User: The target is a Bet v I/Major latex protein domain-containing protein from Lamiales, possibly just one domain of it. The binder is an 89-residue minibinder.

Target sequence: MAQIAKIEAKAEIKCSPAKVFDFFKYKLKQFPNLYPQAFKKVELLEGEEGQAGNIIHFEYVIGNETMAAKVKTEAINEGEKSITFRTFEGEIMQIYTTFVAKVTIADGYVTWSIEYEKANDSAPTPDNYATLTAKITKGLDAYLLSQI

Starting binder: SEKYLKQFSEEEAWRRLKDVIVEALGANLAGKGEFELRPDFIDSLAEAIRDDAEQADTEEEFREIVREIVGNMAKLMIEHDEARRRAAQ

This is the structural model for those sequences.
């Protein structure tokens, strides 16, 4: 049975929302430098950085396993400071037949929402992915504070 | 506890983590420009990497984890500083 579910995670930020949004929009290739324990490679496969419709390849670690996924930037909303990422290929699709992450940046915090559909009843709620998004956000906030 | 940081009080664990962060930043940034290591930046970086640092079983492993993360952070800081200096010319 197909059931779309959603979880959210918030991470506090001290730096400006515009700088955080700019980073998620243009600089995803730097994730391995921000959180090397979790991100081994991020590369642009199609389109350009900051372009809705581009395709990004991630190589990442979750649950002590190295996995890879292809992600399309489905939408960029400048007014809301939000970006929507749809995963469409990778081992993760054996666990979730739908996996859509949306980051929304506000003053003082970032909200990650994960919309997902389990591939089977044994699939867990994607709490480990919510944790990963919070960790990269904390790393990013620290990096941006270094620029002040 | 079998994890290195778990044998210390919270205050001591934070102090030990921040000491290694500052040491690693100093080593990576030496001669690369002028960088102010403000307390809020150090605190934020420690918070960002604390969970990974807690995975270490030994002091050696703890130092290696912190140095790797901080080394990559320092690379970004140097690249940003260089780009900013070029833009100001």
């Amino acid at each position: 049975m197909a059931q779309i579910a959603k979880i959210e995670a918030k991470a506090e930020i001290k730096c400006s929302p515009a700088k955080v949004f700019d980073f998620f929009k243009y600089k995803l290739k730097q994730f391995p430098n921000l959180y090397p324990q979790a991100f081994k490679k991020v590369e642009l496969l199609e389109g350009e950085e900051g372009q809705a419709g581009n395709i990004i390849h991630f190589e990442y670690v979750i649950g002590n396993e190295t996995m890879a996924a292809k992600v399309k930037t489905e939408a960029i909303n400048e007014g809301e400071k939000s970006i929507t990422f749809r995963t469409f290929e990778g081992e993760i699709m054996q666990i979730y037949t739908t996996f859509v992450a949306k980051v929304t940046i506000a003053d003082g915090y970032v909200t990650w929402s994960i919309e997902y559909e389990k591939a089977n009843d044994s699939a867990p709620t994607p709490d480990n992915y919510a944790t990963l998004t919070a960790k990269i956000t904390k790393g990013l906030d620290a990096y941006l504070l270094s620029q002040i | 506890s079998e994890k290195y940081l778990k044998q210390f009080s919270e205050e001591e664990a934070w102090r030990r983590l921040k000491d290694v962060i500052v040491e690693a930043l100093g080593a990576n940034l030496a001669g690369k420009g002028e960088f102010e290591l403000r307390p809020d930046f150090i605190d934020s970086l420690a918070e960002a990497i604390r969970d990974d640092a807690e995975q270490a079983d030994t002091e050696e492993e703890f130092r290696e984890i912190v140095r790797e993360i901080v080394g990559n952070m320092a690379k970004l800081m140097i690249e940003h500083d260089e780009a900013r200096r070029r833009a100001a010319q």

Where do they meet?

Model: Mainly, binder helices 2 and 3 lie against the target's helical stretch from K135 to S146 and a neighbouring patch from Q30 to Q37. Every structure and change in binding here comes from computation, not measurement.

User: The first round tries F41→Y in binder helix 2, where phenylalanine rests on target A142 and S146. Any predicted binding penalty?

Model: Yes, a large one. Tyrosine keeps both contacts and reaches target L145, so lost packing isn't the explanation. Its hydroxyl may be costly to bury there.

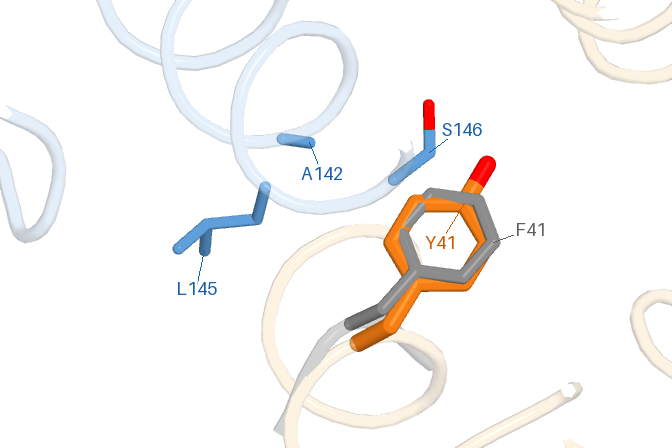
F41→Y beside target A142, L145 and S146, with the old side chain gray, the new one orange and target residues blue. Throughout, dashed lines are the polar contacts of just the one model drawn; the text follows the consensus of the predictions, so the two can differ.

User: Binder D52, in helix 2, hydrogen-bonds to target Y35 and touches Q37. Predict how D52→N shifts affinity.

Model: Downward; affinity likely drops. Asparagine still touches Y35 but loses the hydrogen bond and Q37. A negative charge may suit this spot near target K135. The starting design remains the current lead.

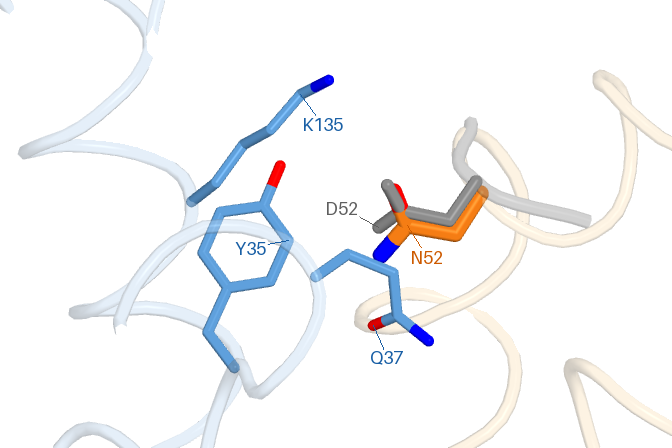
D52→N with target Y35, Q37 and K135.

User: Binder I69, in helix 3, lies against target P36 and Q37. Is I69→V harmful or helpful?

Model: Helpful, by prediction, so it joins the current lead. Valine has no steady target contact, and binder D52 loses Y35. However, binder S44 gains hydrogen bonds to target D141 and the A142 backbone, and F41 reaches L145. Perhaps the smaller side chain lets helix 2 settle better.

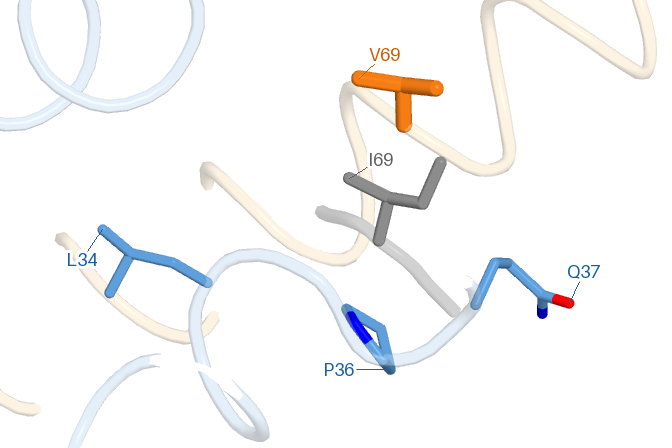
I69→V with target L34, P36 and Q37.

User: So S44 now bonds to D141 and A142. Any predicted penalty from S44→Y?

Model: Yes, a severe one. The complex can't be modelled reliably, so the new contacts are unknown. A bulky ring probably can't fit where serine sits so close to the target helix.

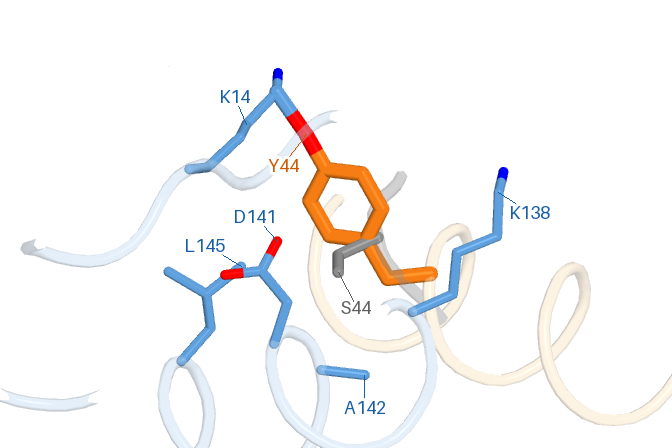
S44→Y with target K14, K138, D141, A142 and L145.

User: Binder A48, a helical turn along, touches target K138. Which way does A48→F move affinity?

Model: Upward; affinity likely rises, and the current lead takes this mutation. Phenylalanine contacts target Y35, K135, K138 and G139, while its backbone hydrogen-bonds to K135. The ring plausibly fills space beside the glycine that alanine leaves empty. Binder D52 also regains Y35, though E68 loses its hydrogen bond to target Q37.

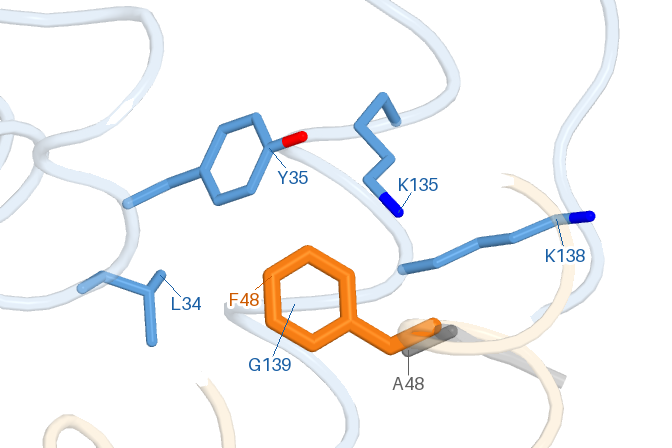
A48→F with target L34, Y35, K135, K138 and G139.

User: Binder E47, in helix 2, forms a salt bridge with target K14. Does E47→D hurt or help?

Model: Neither; it is predicted to be roughly neutral. Aspartate pairs with target K138 instead, perhaps an even trade. The current lead keeps glutamate.

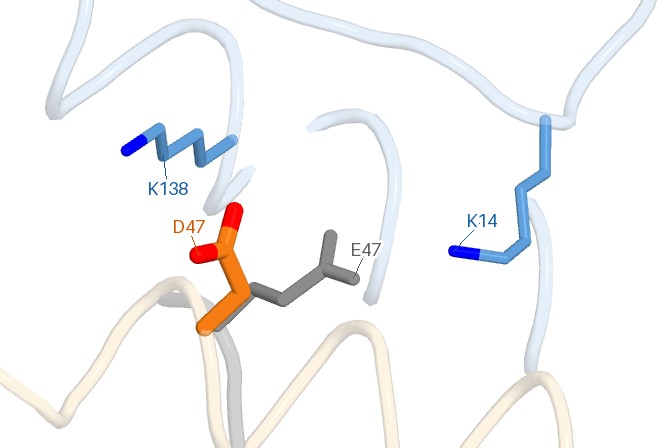
E47→D with target K14 and K138.

User: Binder S9 sits in a loop with no steady target contact. Any cost to S9→P?

Model: None predicted, and no bonus either. Proline also stays clear of the target, and any stiffening of the loop seems immaterial.

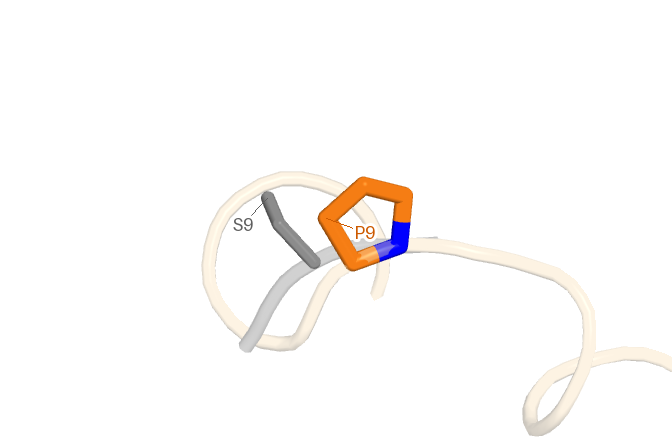
S9→P, with no target residue near enough to draw.

User: Binder R84, in helix 3, has no lasting hold on the target. Where does R84→Q send affinity?

Model: In neither direction; it is likely unchanged. Glutamine finds no partner either, suggesting this charge contributes little.

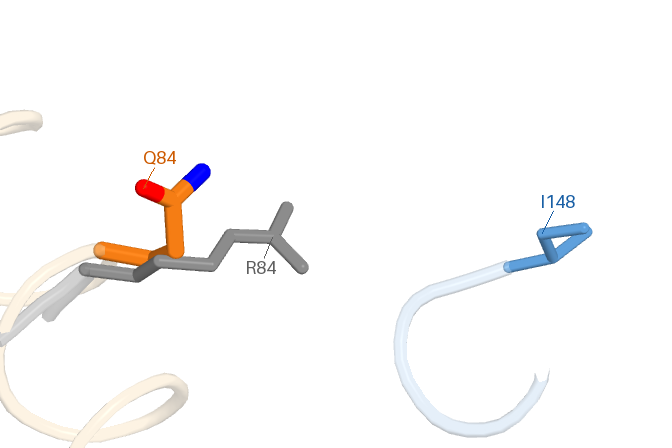
R84→Q with target I148.

User: Back to binder E47 and its bridge to K14. Is E47→Y harmful or helpful?

Model: About neutral in the prediction. Tyrosine gives up the bridge and leans on target E12 and K138. Either that compensates or the bridge matters little.

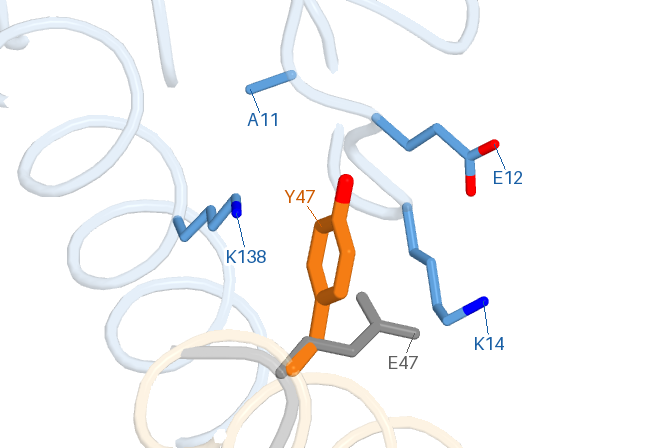
E47→Y with target A11, E12, K14 and K138.

User: Binder F48 nestles among target Y35, K135, K138 and G139. Any penalty from F48→Y?

Model: No predicted penalty, and no gain. Tyrosine keeps those neighbours, though the backbone hydrogen bond goes. Unlike position 41, this spot apparently accommodates a hydroxyl. The current lead retains phenylalanine.

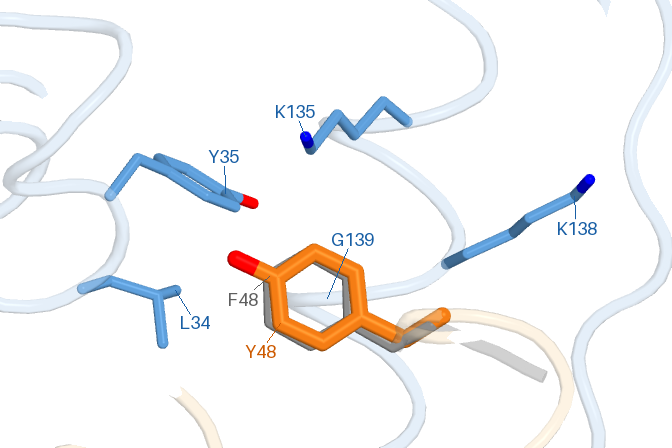
F48→Y with target L34, Y35, K135, K138 and G139.

User: Binder F41 covers target A142, L145 and S146. Predict the direction for F41→D.

Model: Sharply downward; affinity likely falls a long way. Aspartate only grazes L145 and S146, and binder S44 loses its bond to the A142 backbone. A short, charged group is probably a poor cover for this largely nonpolar patch.

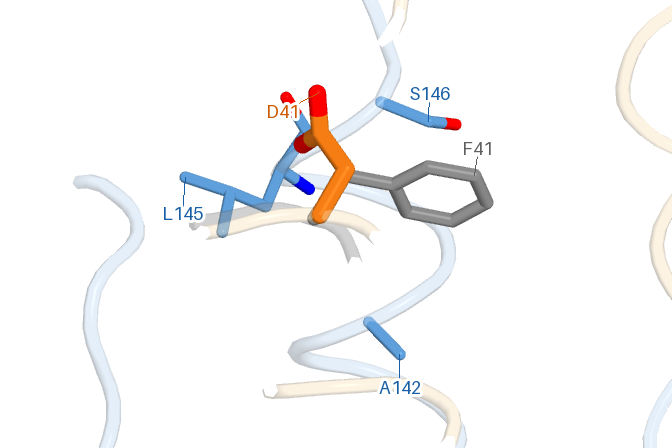
F41→D with target A142, L145 and S146.

User: Binder E68, in helix 3, now just brushes target Q37. Is E68→S damaging or useful?

Model: Neither, as modelled. Serine makes no steady contact, but there seems to be little to lose.

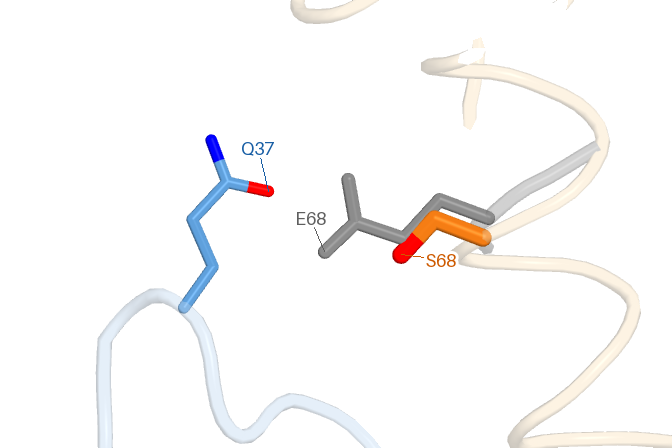
E68→S with target Q37.

User: Binder loop residue R38 hydrogen-bonds to the backbone of target L145. Does R38→M carry a penalty?

Model: None is expected, nor any benefit. Methionine loses the bond and has no lasting contact. An exposed hydrogen bond, competing with water, may be worth little.

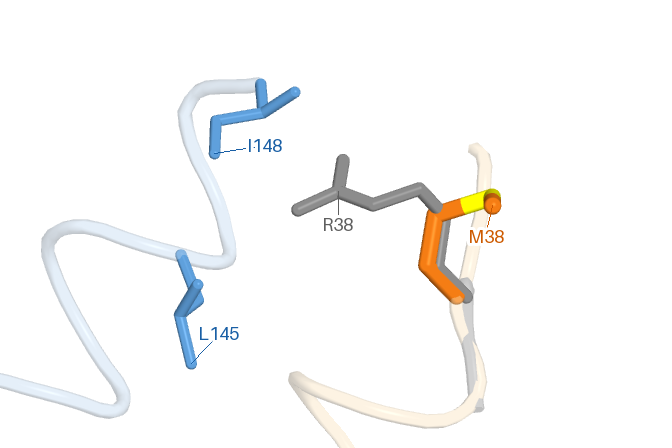
R38→M with target L145 and I148.

User: Take binder F41 again, over A142, L145 and S146. How does F41→M shift affinity?

Model: Neither way; it likely holds steady. Methionine touches the same residues. Given the tyrosine and aspartate results, nonpolar bulk seems to matter more than a ring. F41 stays in the current lead.

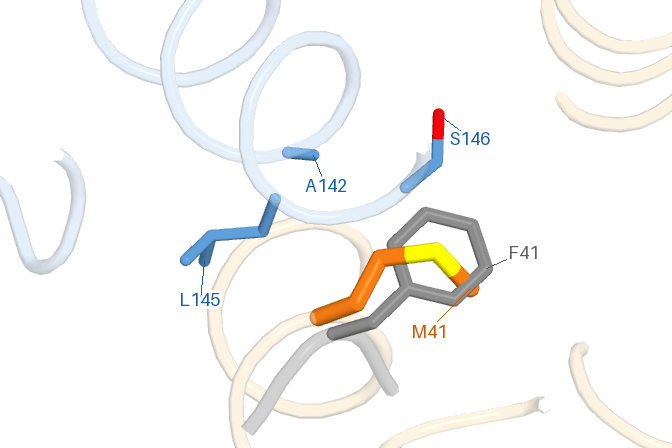
F41→M with target A142, L145 and S146.

User: Binder N72, in helix 3, rests on target P36. Is N72→T harmful or helpful?

Model: Roughly neutral, by prediction. Threonine keeps that contact, so the amide appears dispensable. Binder D52 loses Y35 here without evident cost, so that bond alone may not explain the D52→N result.

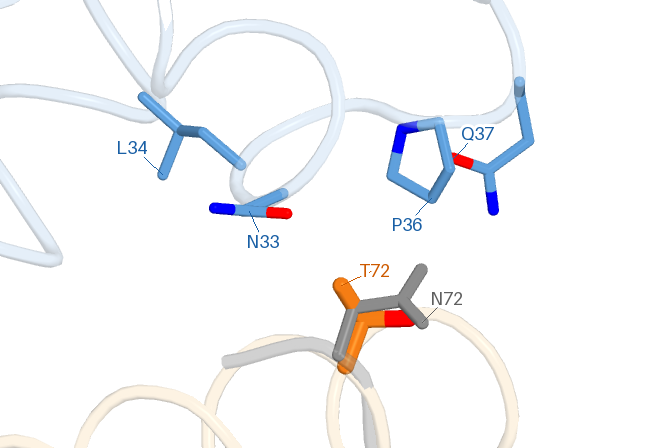
N72→T with target N33, L34, P36 and Q37.

User: Binder E68 still only skims target Q37. Any penalty from E68→N?

Model: None predicted, and no bonus. Like serine, asparagine has no steady contact, suggesting this position is peripheral.

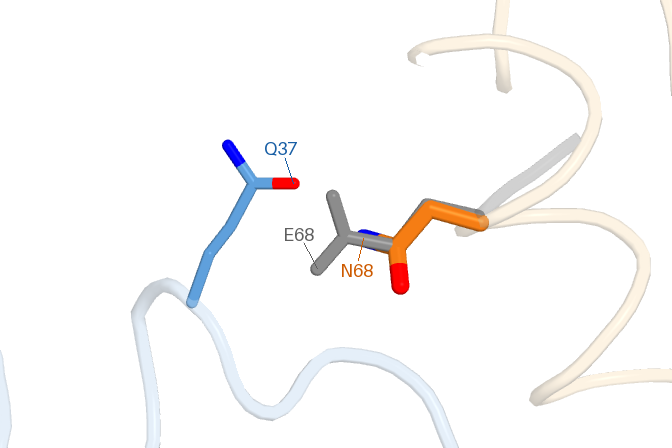
E68→N with target Q37.

User: Which design comes out best overall?

Model: The one carrying I69→V and A48→F. It is predicted to bind far better than the start, with a confidently modelled interface.

Final binder: SEKYLKQFSEEEAWRRLKDVIVEALGANLAGKGEFELRPDFIDSLAEFIRDDAEQADTEEEFREIVREVVGNMAKLMIEHDEARRRAAQ

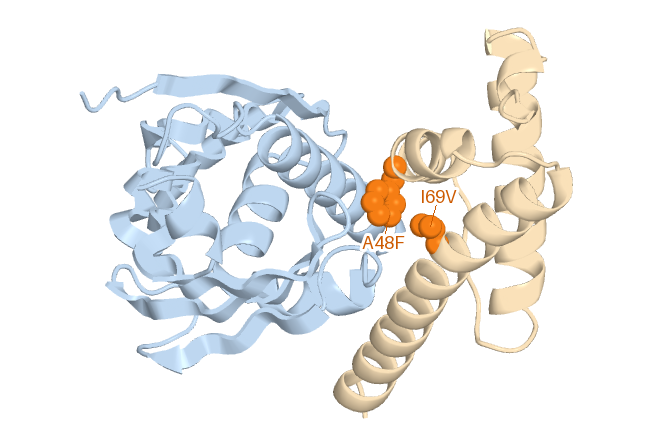
The final complex, with the target pale blue, the binder pale orange and the mutated side chains as orange spheres.

User: What does this target want from a binder?

Model: The predictions favor a close fit of binder helix 2 along the target helix. They favor nonpolar phenylalanine or methionine at 41, over target A142 and L145; a small serine at 44, bonding to D141 and A142; an aromatic ring at 48, beside Y35 and G139; and aspartate at 52, near Y35 and K135. On helix 3, they prefer valine to isoleucine at 69. Binder M73 and L76 cover target L34 and Y143, though no round tests them.

Binder positions 9, 38, 47, 68, 72 and 84 tolerate the mutations tried, with no predicted gain. The predictions argue against asparagine at 52 and, most strongly, against tyrosine or aspartate at 41 and a bulky ring at 44.